Q: The target is 3-deoxy-manno-octulosonate cytidylyltransferase: MSFVVIIPARYASTRLPGKPLVDINGKPMIVHVLERARESGAERIIVATDHEDVARAVEAAGGEVCMTRADHQSGTERLAEVVEKCAFSDDTVIVNVQGDEPMIPATIIRQVADNLAQRQVGMATLAVPIHNAEEAFNPNAVKVVLDAEGYALYFSRATIPWDRDRFAEGLETVGDNFLRHLGIYGYRAGFIRRYVNWQPSPLEHIEMLEQLRVLWYGEKIHVAVAQEVPGTGVDTPEDLERVRAEMR

The starting minibinder is: RRTLEERLGLDMSDYDDAEELYNLLSEAFEFYDEAVVKGELSEEEKERLIEKYDEIYEAFENNPGFAKYQ

Predicted complex (target, then binder):
């Protein structure tokens, strides 16, 4: 099925200055992500950036660039600018692939696109099982609870669902009922156009989770278990070392 | 002007300007990355530099001007 990949690549990363251009085994990180997106079979791949050096690196690798404003308040606002400039039809399936995930499997990019295309919803994402208590109780791991058809009931930094009887006996183990949200999203372009007209919700601000706005306004997010677990993204100098070794 | 090594030795409270902290963070990253690629650092030196990098970032994140860089 036909889908578009958009890769946001803001130059001024707060934790790793110049992050899209850091070298990984002879290529800028953003070029590695572009290559993963090509492997997914996307019809079109657009790098959305606010910096000319990122644009030049992408264009040198044969990629398409959309120059976007630097002052966006959210990743979804940046996507909306691309959607407007490219004039996608409302039914266009878009996968947002982060520019700091050079090891993202092409299979899960395609999985999100296919899951969205098969359903009458505006948004889709993925999750992986959690099998250990350290992760289930970690507020930096976002948990998601699904209904019987795979639609998100809630996302939270809290430990959800609360396994009342098990946790009354101790917090050292978890069962098989926990999912960690993966930050890969598919959207229909028409949904993005609606979404940017919504006011921020109190709930998303409390959790610091943008996707809660969707649930706040009563729209569904489809979530599936990822077919392949993505490798480490790059946020720190240590991450960069690890990724370089892993991608050798 | 002070060298990168001298500036990394200063108390992070000596930096009041978010832009100055961001530039220091950028220079510290470039130094660390180049030295690691060239194999010029022991594991102990890497750990020390990463601890300092984290100190710079914490000062930057807590600076009133940080929001401009998010």
């Amino acid at each position: 099925m036909s889908f578009v990949v958009i890769i946001p690549a803001r130059y001024a990363s707060t934790r790793l200055p110049g992050k899209p251009l850091v070298d990984i085994n002879g290529k800028p990180m953003i070029v590695h992500v572009l290559e993963r997106a090509r492997e997914s079979g996307a019809e079109r791949i657009i790098v959305a950036t606010d910096h000319e050096d990122v644009a030049r690196a992408v264009e040198a690798a044969g990629g398409e660039v959309c120059m976007t404003r630097a002052d966006h308040q959210s990743g979804t606002e940046r996507l909306a600018e691309v959607v407007e400039k490219c004039a996608f039809s409302d039914d266009t399936v878009i996968v947002n692939v982060q520019g700091d995930e050079p090891m993202i499997p092409a299979t899960i990019i395609r999985q999100v696109a296919d899951n969205l295309a098969q359903r009458q919803v505006g948004m889709a994402t993925l999750a992986v099982p959690i099998h250990n208590a350290e992760e289930a109780f970690n507020p930096n791991a976002v948990k998601v609870v699904l209904d019987a058809e795979g639609y998100a009931l809630y996302f939270s930094r809290a430990t959800i669902p609360w396994d009342r009887d098990r946790f009354a006996e101790g917090l050292e183990t978890v069962g098989d009922n926990f999912l960690r949200h993966l930050g890969i999203y598919g959207y229909r372009a028409g949904f993005i156009r609606r979404y940017v007209n919504w006011q921020p919700s109190p709930l998303e601000h409390i959790e610091m989770l943008e996707q809660l706005r969707v649930l706040w306004y009563g729209e569904k997010i489809h979530v599936a278990v990822a077919q392949e677990v993505p490798g480490t993204g790059v946020d720190t100098p240590e991450d960069l070392e690890r990724v370089r070794a892993e991608m050798r | 002007r002070r060298t990168l090594e001298e500036r990394l030795g200063l108390d992070m409270s000596d930096y009041d300007d978010a832009e100055e902290l961001y530039n220091l963070l950028s220079e510290a990253f470039e130094f660390y990355d180049e030295a690691v690629v060239k194999g010029e650092l022991s594991e102990e030196e890497k750990e020390r530099l990463i601890e300092k990098y984290d100190e710079i970032y914490e000062a930057f994140e807590n600076n009133p001007g940080f929001a401009k860089y998010q």

A: Every structure and binding outcome here is a prediction, not a measurement.

Q: What do the binder swaps G9A, D33E and E58D do?

A: D33, on helix 2, forms a salt bridge with target R244, while G9 and E58 have no lasting contact. Predicted binding is reduced. E33 keeps the bridge and A9 and D58 gain nothing, so the contacts don't explain the loss. The start remains the reference, the design to build on and beat.

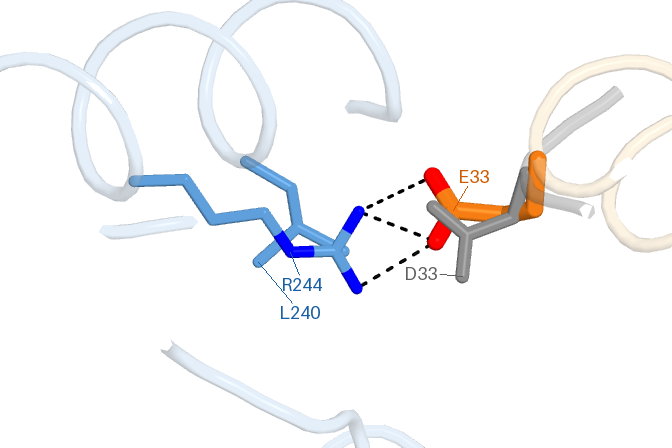
D33E is shown near target L240 and R244, with the old side chain gray, the new orange and target residues blue. In every panel, a dashed line is a polar contact in that particular model; a bond that most other predictions lack is treated as absent in the text.

Q: What about I50A with Y53F?

A: On helix 3, I50 rests against target P237 and E238, while Y53 touches P237 and hydrogen-bonds to the R15 backbone. The predicted effect is strongly negative, and no reliable complex emerges. Lost bulk or the missing hydroxyl could be responsible.

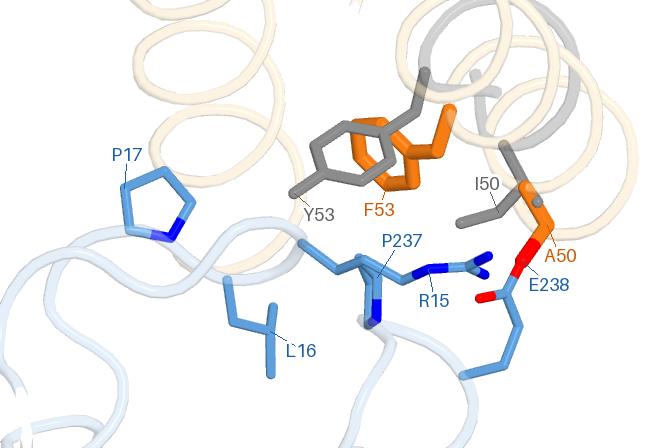
Y53F and I50A are shown near target R15, P237 and E238.

Q: And L25N, D33E and D54N?

A: L25 lies against target P17, D33 pairs with R244, and D54 has no steady partner. Predicted binding is greatly reduced. The binder's placement becomes uncertain, leaving no contacts to explain why.

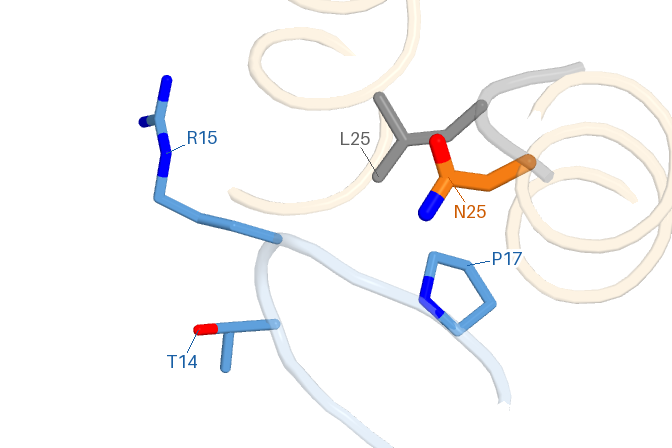
L25N appears beside target T14, R15 and P17.

Q: How about Y22E, L25N and D33E?

A: Y22 and L25 both cover target P17 from helix 2, and D33 bridges to R244. This is expected to be a much weaker binder, with no clear pose. Polar replacements may cover the proline ring poorly.

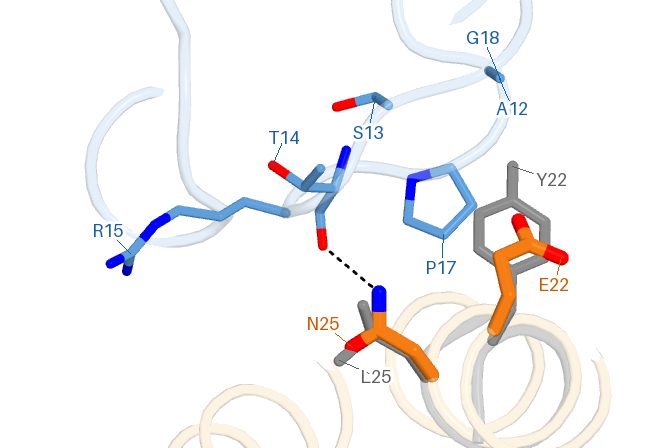
L25N and Y22E appear near target S13, T14 and P17.

Q: What happens with L25W and F29M?

A: L25 touches target P17, and F29 nestles among L16, V22, P237 and L240. Predicted binding is sharply reduced, with no dependable placement. Tryptophan may be too bulky, or flexible methionine may fill that hydrophobic patch less well than a ring.

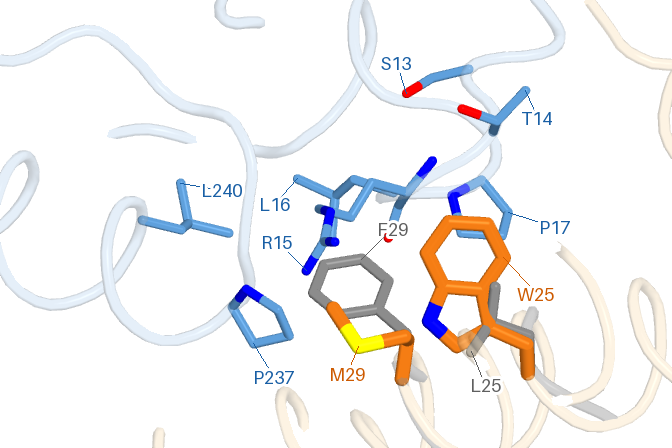
F29M and L25W are overlaid on the reference pose near target L16, P17 and L240.

Q: And Y57H with Y69Q?

A: Y57 leans on target T14 and R15, while the backbone of Y69 hydrogen-bonds to target R10. The predicted effect is very negative, and the pose is unresolved. Smaller side chains may cover this target loop less well.

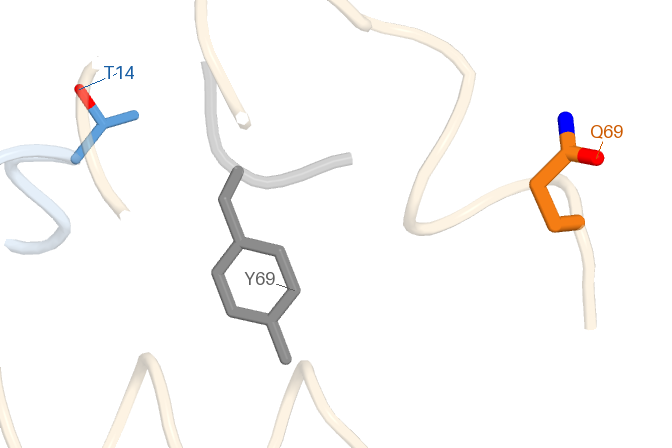
Y69Q is overlaid on the reference pose beside target T14.

Q: What about D33E with D54N?

A: D33 pairs with target R244, and D54, on helix 3, lacks a stable contact. Predicted binding is improved, making this the reference.

E33 keeps the bridge, though near the like charge of target E241. N54 hydrogen-bonds to target R15 and E238; a neutral amide plausibly suits E238 better than an acid does. Binder F29 gains P17, L25 loses it, and F29 and Y32 leave P237. Step 3 differs only by L25N, so that swap is costly in this background.

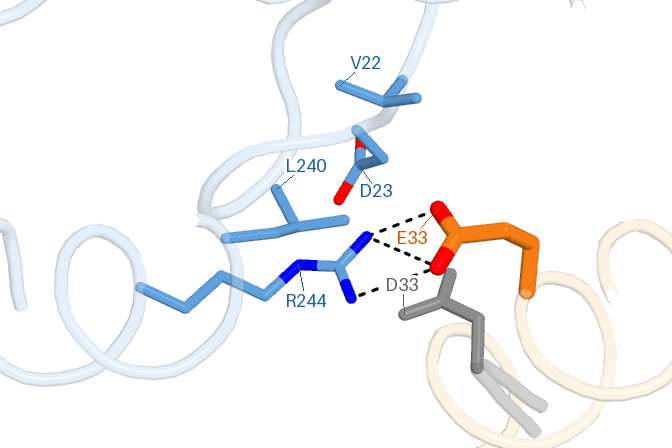
D33E is shown with target V22, D23, L240 and R244.

Q: What do L25N, E47Q and N62A do?

A: L25 now just grazes target T14, and E47 and N62 make no lasting contact. Predicted binding is essentially unchanged, so the reference stays. N25 and Y53 hydrogen-bond to the target's T14 backbone, Y53 rests on R15, and F29 loses L240. Why L25N is tolerated here, unlike in step 3, is unclear.

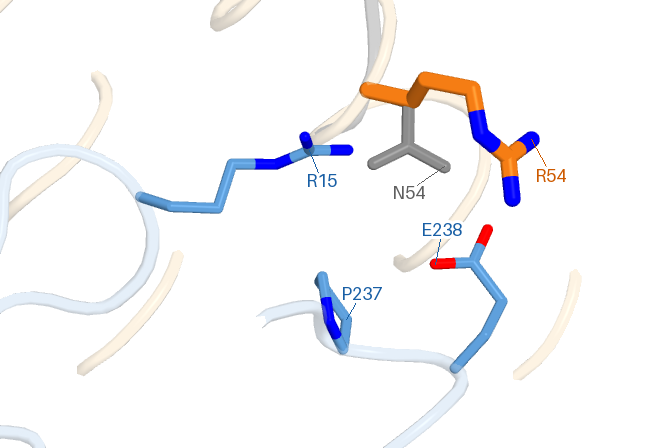
N54R is overlaid on the reference pose near target R15, P237 and E238.

Q: Just before that step comes S26N with N54R, on the same reference. How does it fare?

A: S26 sits against target P17, and N54 bonds to R15 and E238. Predicted binding is greatly reduced, without a credible pose, unlike with L25N, E47Q and N62A. Arginine may be repelled by R15, or asparagine may suit the proline poorly.

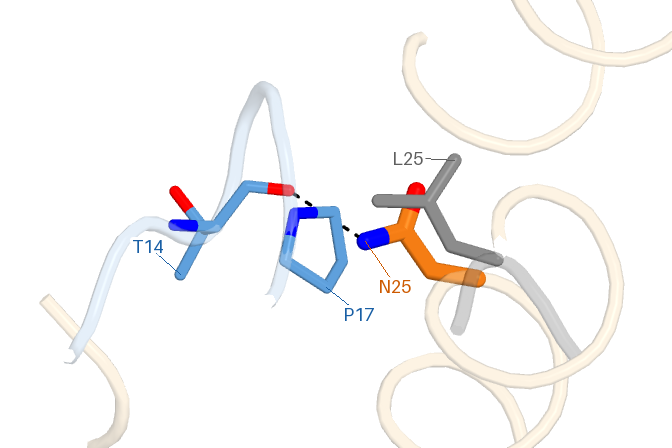
L25N is shown beside target T14 and P17.

Q: How about L25E, F29V and Y53H?

A: L25 skims target T14, F29 contacts L16, P17, V22 and L240, and Y53 meets P237 and the R15 backbone. A far weaker binder is expected, and its placement is uncertain. Valine may underfill the hydrophobic patch, though the other swaps could contribute.

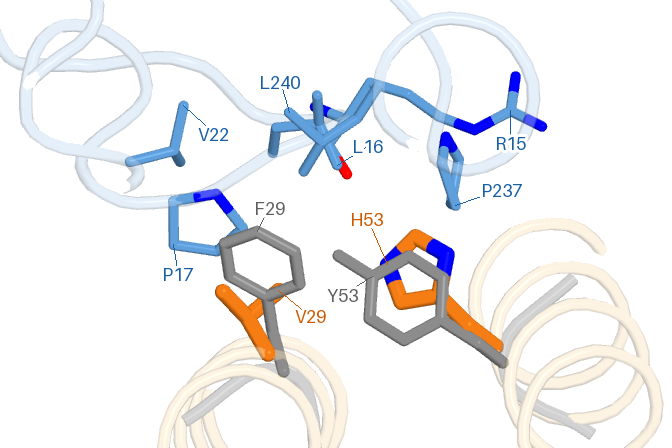
F29V and Y53H are overlaid on the reference pose near target L16, V22 and P237.

Q: And Y22S, F66Q and Y69N?

A: All three brush target T14, and Y22 also brushes S13 and P17. The predicted effect is strongly negative, with no settled pose. Such light contacts hardly explain it; the rings may support the binder's own fold.

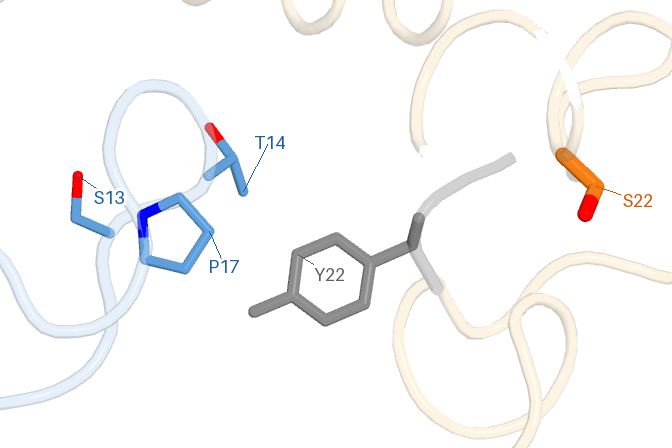
Y22S is overlaid on the reference pose near target S13, T14 and P17.

Q: What about Y22L, Y57R and F66D?

A: Y57 lies against target T14 and R15, while Y22 and F66 only graze that loop. Predicted binding is much reduced, and no trustworthy complex appears. Positive charge near R15 or lost aromatic packing could be the cause.

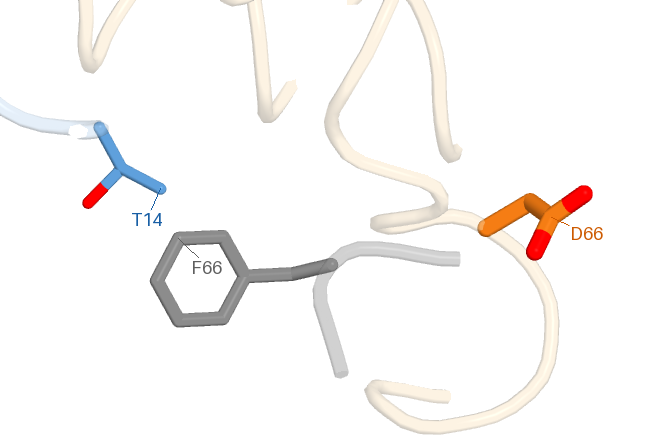
F66D is overlaid on the reference pose beside target T14.

Q: What happens with L25N and Y53L?

A: L25 skims target T14, while Y53 touches P237 and bonds to the R15 backbone. The predicted effect is positive, and this becomes the reference.

N25 hydrogen-bonds to the T14 backbone, and L53 keeps P237 without the R15 bond. Binder E33 gains target V22 and moves clear of E241. Only Y53L separates this design from step 3, so leucine makes the difference alongside N25, perhaps by fitting the proline more compactly.

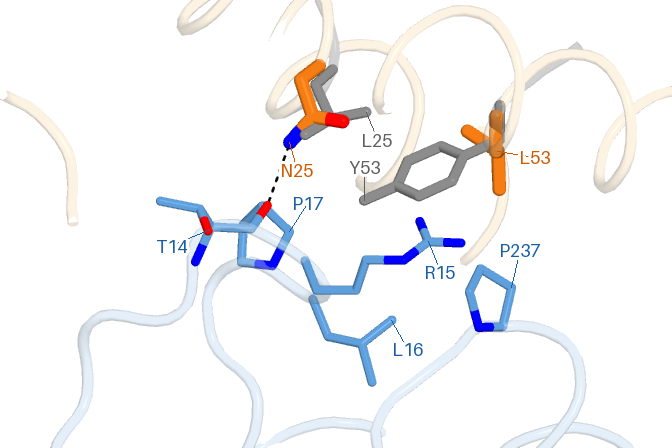
Y53L and L25N appear near target T14, R15 and P237.

Q: And V36D with Q70S?

A: V36 lightly touches target E241 and R244, as Q70 does R10 and T14. This is expected to be a much weaker binder, with no reliable pose. Another acid near E241 may be repelled.

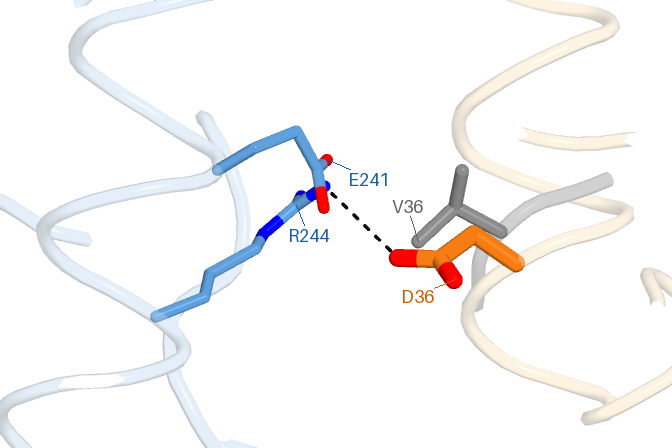
V36D is shown near target E241 and R244.

Q: What do L4A, G9A and S26V do?

A: S26 rests on target P17, while L4 and G9, on helix 1, have no steady contact. Predicted binding is improved, and the swaps join the reference. V26 still meets P17, and the alanines gain no contact. Binder E33 leaves V22 and nears E241 again. Nonpolar valine plausibly suits the proline ring better, though its effect isn't isolated.

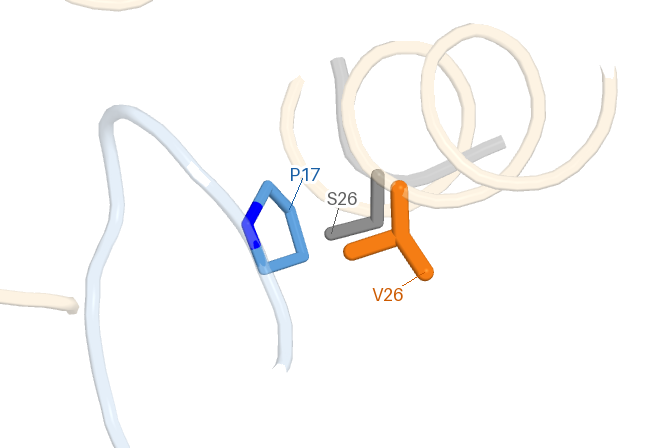
S26V is shown against target P17.

Q: Which design is best overall?

A: This reference, carrying L4A, G9A, L25N, S26V, D33E, Y53L and D54N, is expected to be a far stronger binder than the start: RRTAEERLALDMSDYDDAEELYNLNVEAFEFYEEAVVKGELSEEEKERLIEKLNEIYEAFENNPGFAKYQ

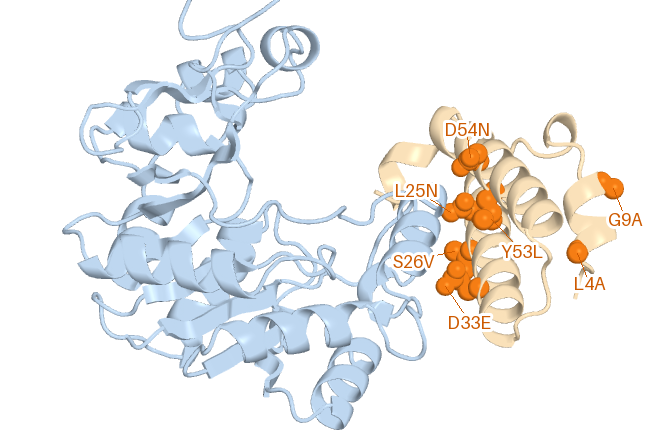
The final complex shows the target pale blue, the binder pale orange and changed side chains as orange spheres.

Q: What does this target want from a binder?

A: The predictions favor a hydrophobic center on helices 2 and 3: aromatic F29 against target L16, P17, V22 and L240, small nonpolar V26 on P17, and aliphatic I50 and L53 on P237. The binder's Y57, F60 and F66 rings cover target T14.

Around that center they favor polar partners: neutral amides at N25 for the target's T14 backbone and at N54 for R15 and E238, an acid at 33 for R244, and binder Y32 and K46 for target E241. The value of N25 depends on the surrounding sequence.

They disfavor designs that shrink F29 or I50, strip the outer aromatics, or place arginine near target R15 or aspartate at binder position 36, though each warning rests on combined swaps.